The nanobody covered a surface of the fungal (Dikarya) endoribonuclease L-PSP made up mainly of a helix with exposed aromatic side chains, a loop rich in charged residues, and a loop near the C-terminus.

Target sequence: MARPSYHVYPGYAAGLSEGFNYSQSVRVGDRIEASGQGGWDRETGKIPEDALEEINQAFSNLDVALKDAGGNGLSQVYRLNLYITDMATLLEPAGEAMRKWFPNHRPLLTAVGVASLALPGMRVEIEAVALDLEGDKANEG

Starting nanobody sequence: QLQLVESGGGLVQAGGSMRLSCAASRNIRFYPTGWHRQAPGKQRELVAKILFNVIDYADSVKGRFTISRDNTKNTVYLQMNSLKVEDTAVYYCAAIPLGGTEYYWGQGTQVTVSS

Predicted starting complex, target first:
């Protein structure tokens, strides 16, 4: 049974991980799980004013978190949980983002409206589970 | 609203040292904070940033500059050692609340390094 390995990608999120004592992702054998990712800029921490930009940034951060644990990012995700502060405003942008970030498969999706998220300016947070059976070697050759 | 006031700038000879201070109008424990600088005719650039105990520096200042924070005084410092003429710039303190969308900026303090 493989032991968990915990990972923290650099930048703003490393500050969050240190300050709140948690990790951004974990690998257990072939399974990789990511803590909820918000739409923060990875260097500055700024949340985009535009909602679709925030959602896209959250998916970009999720991709980085999964790769940081040795995976190949979003292409290996089979389950998503999407936490949203305003479903009426964000449903359509979320659909656009799903089509953009998952062009080659359709992962499981649960989308839930919440009253608030951990950081006051956040409107979206995404956690995911991925399966990396072979370690994606396509980018290396 | 957060207000930031820089102090400690001035004239210093190359090789010298200087410490900048940035006093915040409220507790900034949960504010990513940092120092930026703008040399004449150039764009503003990040010098150093700190969130909790995680610190990052621009390559041009690594080993010479140290950022620190005293949360009991709501103050962020930049200790600048081994100063070079190319460090001449207006230095700005910046902070953003966790989950914020825009940075708060101080008015800036001039640092001039003479050869």
């Amino acid at each position: 049974m493989a032991r968990p390995s915990y990972h923290v990608y650099p930048g703003y999120a490393a500050g969050l991980s240190e300050g709140f004592n948690y990790s951004q992702s974990v690998r257990v054998g072939d399974r990789i799980e990511a803590s909820g990712q918000g739409g923060w800029d990875r260097e500055t921490g700024k949340i985009p004013e535009d909602a679709l930009e925030e959602i896209n940034q959250a998916f970009s951060n999720l991709d980085v978190a999964l790769k940081d644990a040795g995976g190949n990012g979003l292409s290996q995700v089979y389950r998503l949980n999407l936490y949203i502060t305003d479903m009426a405003t964000l449903l359509e942008p979320a659909g656009e983002a799903m089509r953009k970030w998952f062009p080659n498969h359709r992962p499981l999706l649960t989308a839930v409206g919440v009253a608030s998220l951990a950081l006051p300016g956040m409107r979206v947070e995404i956690e995911a589970v991925a399966l990396d059976l072979e370690g994606d070697k396509a980018n290396e050759g | 609203q957060l207000q930031l006031v820089e102090s400690g700038g001035g004239l210093v000879q190359a090789g010298g040292s200087m410490r900048l201070s940035c006093a915040a109008s409220r507790n900034i424990r949960f504010y990513p904070t940092g120092w930026h600088r703008q040399a004449p005719g150039k764009q503003r650039e990040l010098v150093a940033k700190i969130l909790f105990n995680v610190i990052d520096y621009a390559d041009s200042v690594k080993g010479r500059f140290t950022i620190s924070r005293d949360n009991t005084k709501n103050t962020v410092y930049l200790q600048m050692n081994s100063l070079k003429v190319e460090d001449t710039a207006v230095y700005y303190c910046a902070a953003i609340p966790l989950g914020g969308t825009e940075y708060y900026w101080g008015q800036g303090t001039q640092v001039t390094v003479s050869s």

Numbering ran sequentially along each chain, with no antibody scheme. The binder's CDR1 and CDR2 lay mostly against the target helix, from Y12 to F20, while CDR3 reached both that helix and the target loops around I47 and G121. All structures and effects on binding were computed, not measured. Each step made one replacement in the template, the best design up to that point.

## Step 1: N53E

In CDR2, N53 rested against the target's E18 and hydrogen-bonded to it through both backbone and side chain. Under the N53E variant, interaction with the target was predicted to be strongly disfavoured. No reliable binding pose emerged, plausibly because the new carboxylate repelled that of E18.

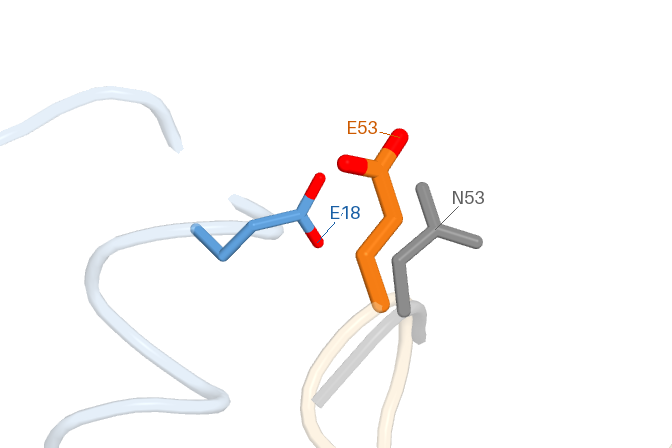
N53E overlaid on the template's pose, with the old side chain in gray, the new one in orange and the target's E18 in blue. In every panel, a dashed line is a polar contact in that particular model; a bond that most other predictions lack is treated as absent in the text.

## Step 2: F52Q

The neighbouring F52, whose ring lay over G19 and F20 of the target helix, became glutamine. For the F52Q variant, binding was expected to be far weaker than the template's. The binder could not be placed with confidence. A flexible polar amide was probably a poor match for this flat, nonpolar patch.

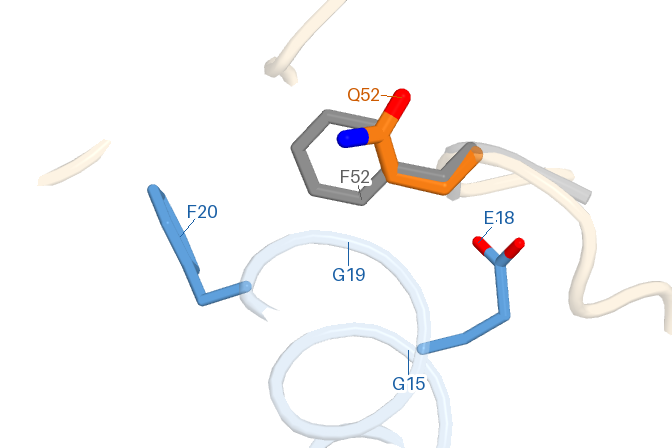
F52Q on the template's pose, near the target's G15, E18, G19 and F20.

## Step 3: Y103H

In CDR3, Y103 leaned on the target's T44 and K46 and hydrogen-bonded to the T44 backbone. Y103H yielded a binder predicted to grip the target much less firmly than the template did. Its pose was uncertain, but the shorter histidine may have been unable to reach that backbone or cover as much of the lysine.

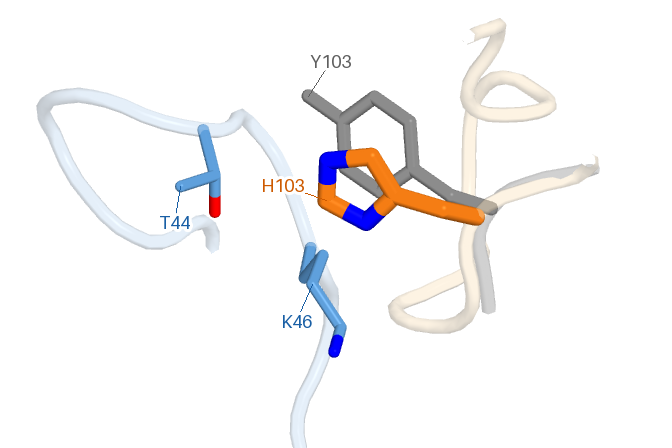
Y103H on the template's pose, beside the target's T44 and K46.

## Step 4: N53R

N53, with its hydrogen bonds to the target's E18, was next replaced by arginine. For binding to the target, N53R was computed to be beneficial, and the variant became the template. R53 kept the backbone hydrogen bond and lay against E18, although the side-chain hydrogen bond was gone. No salt bridge was seen at this stage, so a looser attraction between opposite charges was the likely benefit, consistent with the result for glutamate.

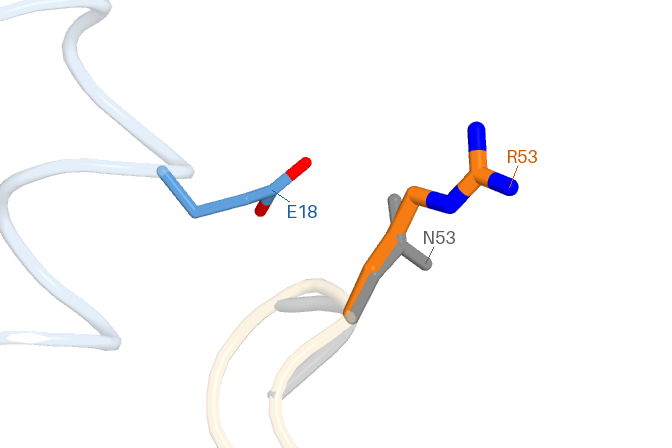
N53R beside the target's E18.

## Step 5: P32Y

In CDR1, P32 touched the ring of the target's Y12. The replacement modelled here was P32Y, and it appeared to impair binding severely. No dependable pose was available to explain why, though exchanging a compact, rigid proline for tyrosine could have altered both the loop's shape and the room it needed.

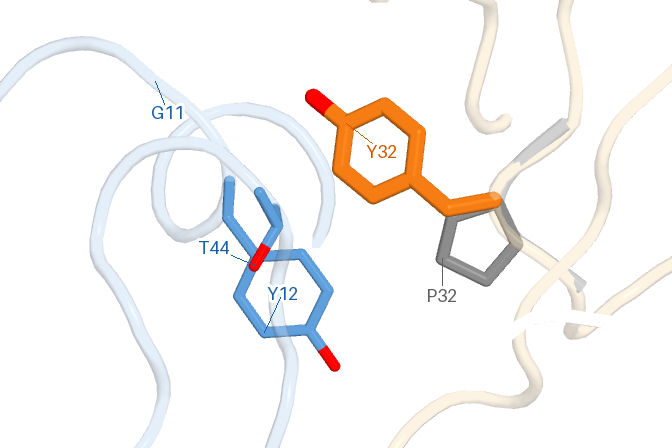
P32Y on the template's pose, near the target's G11, Y12 and T44.

## Step 6: R53Y

R53, which lay along the target's E18 and held it through a backbone hydrogen bond, was changed to tyrosine. In the prediction, R53Y appeared highly detrimental to binding, and the complex was poorly defined. A stiff, neutral ring presumably offered neither arginine's attraction to E18 nor asparagine's compact polar fit.

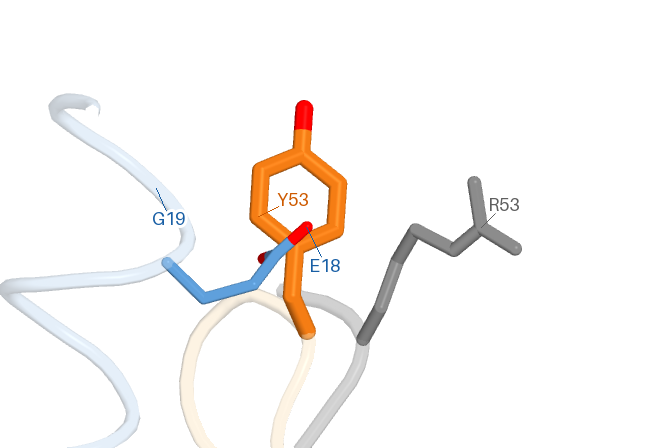
R53Y on the template's pose, with the target's E18 and G19.

## Step 7: L51Y

L51 in CDR2 nestled against Y12 and G15 of the target helix. Under the L51Y variant, the modelled interaction was heavily disfavoured, with no convincing placement of the binder. Glycine lets a partner approach a helix closely, and the space above G15 may have suited leucine while being too tight for tyrosine.

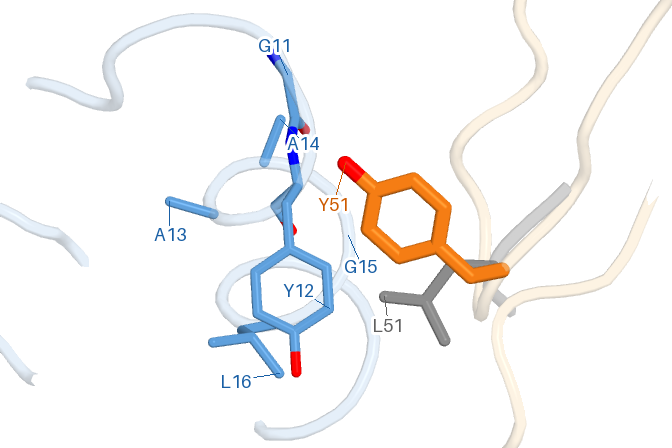
L51Y on the template's pose, alongside target residues G11 to L16.

## Step 8: T101R

In the template, T101 of CDR3 touched the target's I47 and hydrogen-bonded to E49. For the T101R variant, binding was expected to be stronger than the template's, so it was carried forward with N53R. Arginine lay against the target's I47 and E49, formed a salt bridge with E49, and hydrogen-bonded to the backbones of P48 and G121. Tying the two target loops together probably outweighed its proximity to the target's positively charged R123.

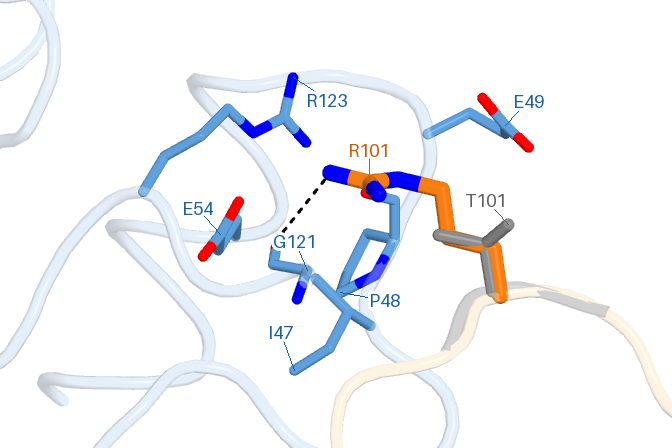
T101R among the target's I47, P48, E49, E54, G121 and R123.

## Step 9: L51H

L51, still seated on the target's Y12 and G15, was exchanged for histidine. L51H yielded a binder with a far looser predicted grip than the template's. Histidine touched the target's Y12, G15 and L16, while the binder's F52 gained contact with G15 and its L98 lost contact with L16. These shifts alone hardly explained so large a drop, but burying a polar ring at a nonpolar site may have been costly.

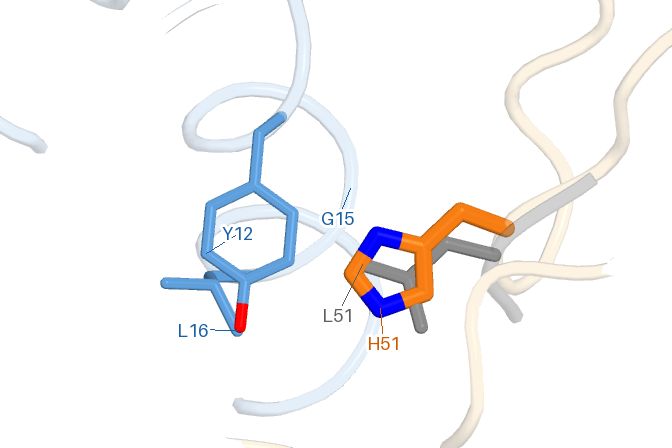
L51H against the target's Y12, G15 and L16.

## Step 10: P32Y

P32, in contact with the target's Y12, was again replaced by tyrosine, now in the template carrying N53R+T101R. For binding to the target, P32Y was predicted to be beneficial this time, and it joined the template. Y32 kept the Y12 contact, reached the target's T44 and hydrogen-bonded to the E43 backbone, spanning helix and loop. The binder's L51 also gained contact with the target's L16.

Only T101R distinguished this variant from that of step 5. A better-anchored CDR3 may have allowed the binder to accommodate the tyrosine, and the reversal showed that a verdict on a replacement could depend on its background.

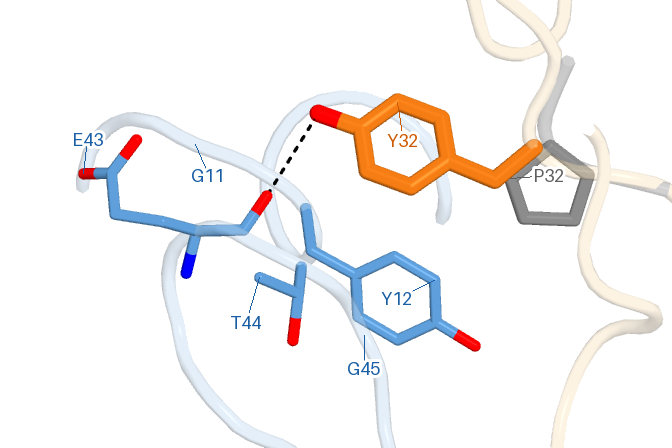
P32Y with the target's G11, Y12, E43, T44 and G45.

## Step 11: G100F

G100 in CDR3 shared a main-chain hydrogen bond with the target's I47. When G100F was modelled, it appeared to impair binding greatly and left the pose unresolved. Glycine adopts backbone angles that other residues resist, so phenylalanine may have distorted the turn that presented this bond.

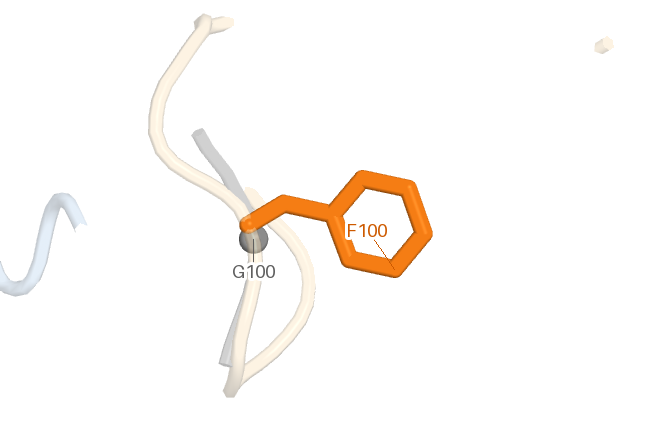
G100F on the template's pose, with no target residue close enough to draw.

## Step 12: D56I

D56 in CDR2 made no consistent contact with the target. D56I appeared very detrimental to computed binding, giving no trustworthy pose. The contacts did not explain this, though an indirect effect on the shape of CDR2 was possible.

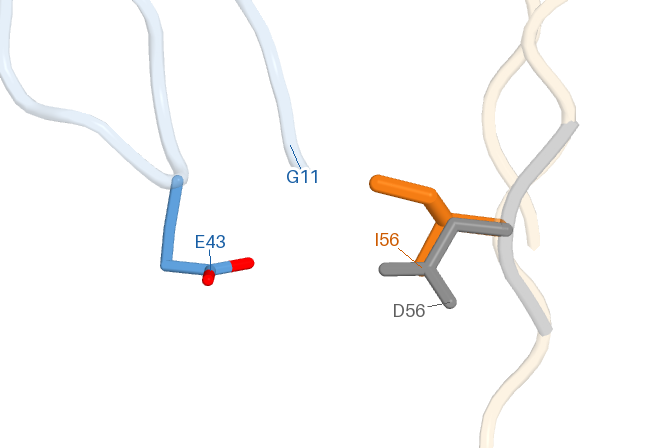
D56I on the template's pose, with the target's G11 and E43.

## Step 13: G99K

The backbone of G99 in CDR3 hydrogen-bonded to that of the target's G121. Under the G99K variant, interaction was predicted to be sharply disfavoured, and the binder found no well-defined position. With the two main chains so close, there was probably little room for lysine.

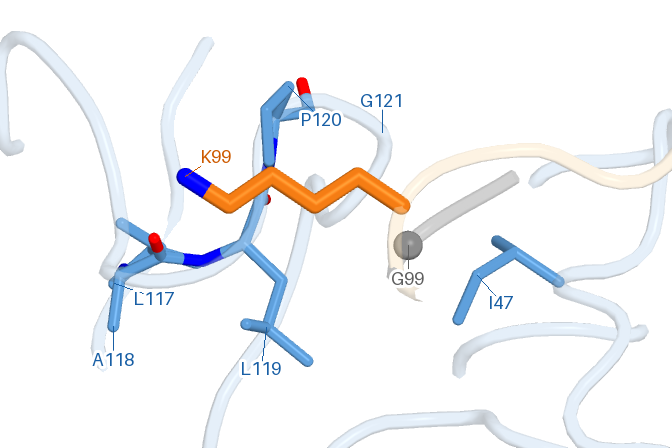
G99K on the template's pose, near the target's I47 and L117 to G121.

## Step 14: F52L

F52, covering the target's G19 and F20, was changed to leucine. For the F52L variant, binding was expected to be much weaker than the template's. Leucine touched G19 but no longer F20. Elsewhere, the binder's L51 lost contact with the target's L16, R53 lost its backbone hydrogen bond to E18, and R101 lost its salt bridge with E49. The ring therefore seemed to help seat the wider interface.

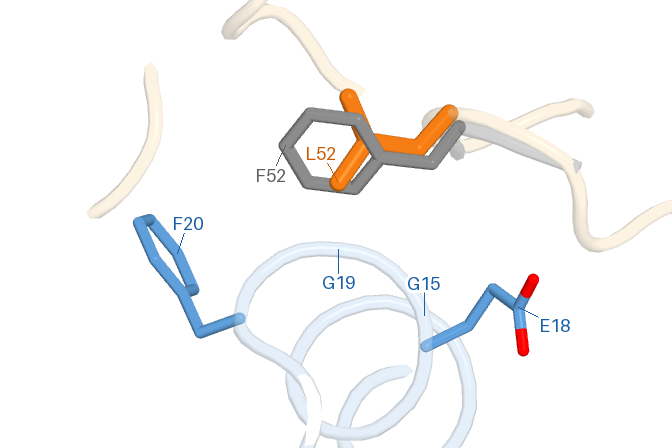
F52L facing the target's G15, E18, G19 and F20.

## Step 15: F52M

The same ring over the target's G19 and F20 was replaced by methionine. F52M yielded a binder predicted to hold the target less firmly than the template, though the loss was smaller than with leucine. Methionine also kept G19 and missed F20. Its flexibility may have softened the penalty, but hydrophobicity alone apparently could not stand in for the ring.

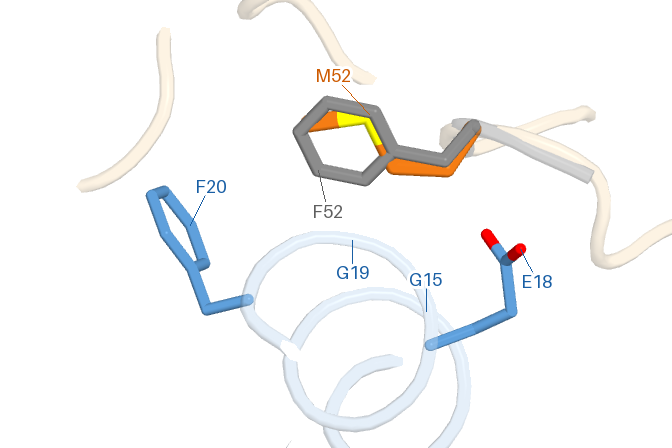
F52M facing the target's G15, E18, G19 and F20.

## The resulting design

The best design overall was N53R+T101R+P32Y, predicted to bind far better than the starting nanobody. Its interface was modelled with confidence and included a salt bridge between the binder's R53 and the target's E18.

Final nanobody sequence: QLQLVESGGGLVQAGGSMRLSCAASRNIRFYYTGWHRQAPGKQRELVAKILFRVIDYADSVKGRFTISRDNTKNTVYLQMNSLKVEDTAVYYCAAIPLGGREYYWGQGTQVTVSS

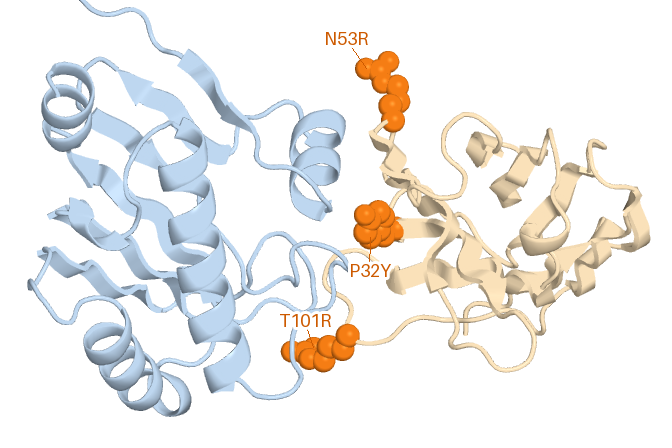
The whole final complex, with the target in pale blue, the binder in pale orange and the side chains that differ from the start as orange spheres.

Along the target helix, the predictions favoured closely fitted nonpolar side chains: leucine at binder position 51 over Y12, G15 and L16, and phenylalanine at 52 over G19 and F20. The binder's F30, V54 and L98 also lined this helix but were never varied. Opposite the target's acidic E18 and E49, arginine was preferred at binder positions 53 and 101. Tyrosines at 103 and 32 supplied hydrogen bonds to the target backbone at T44 and E43, although Y32 was favoured only once R101 was present.

The predictions also favoured keeping the binder's G99 and G100 for their backbone pairing, and D56 despite its lack of a steady contact. They argued against tyrosine or histidine at 51, non-aromatic side chains at 52, an acid or a bulky ring at 53, and the shorter histidine at 103.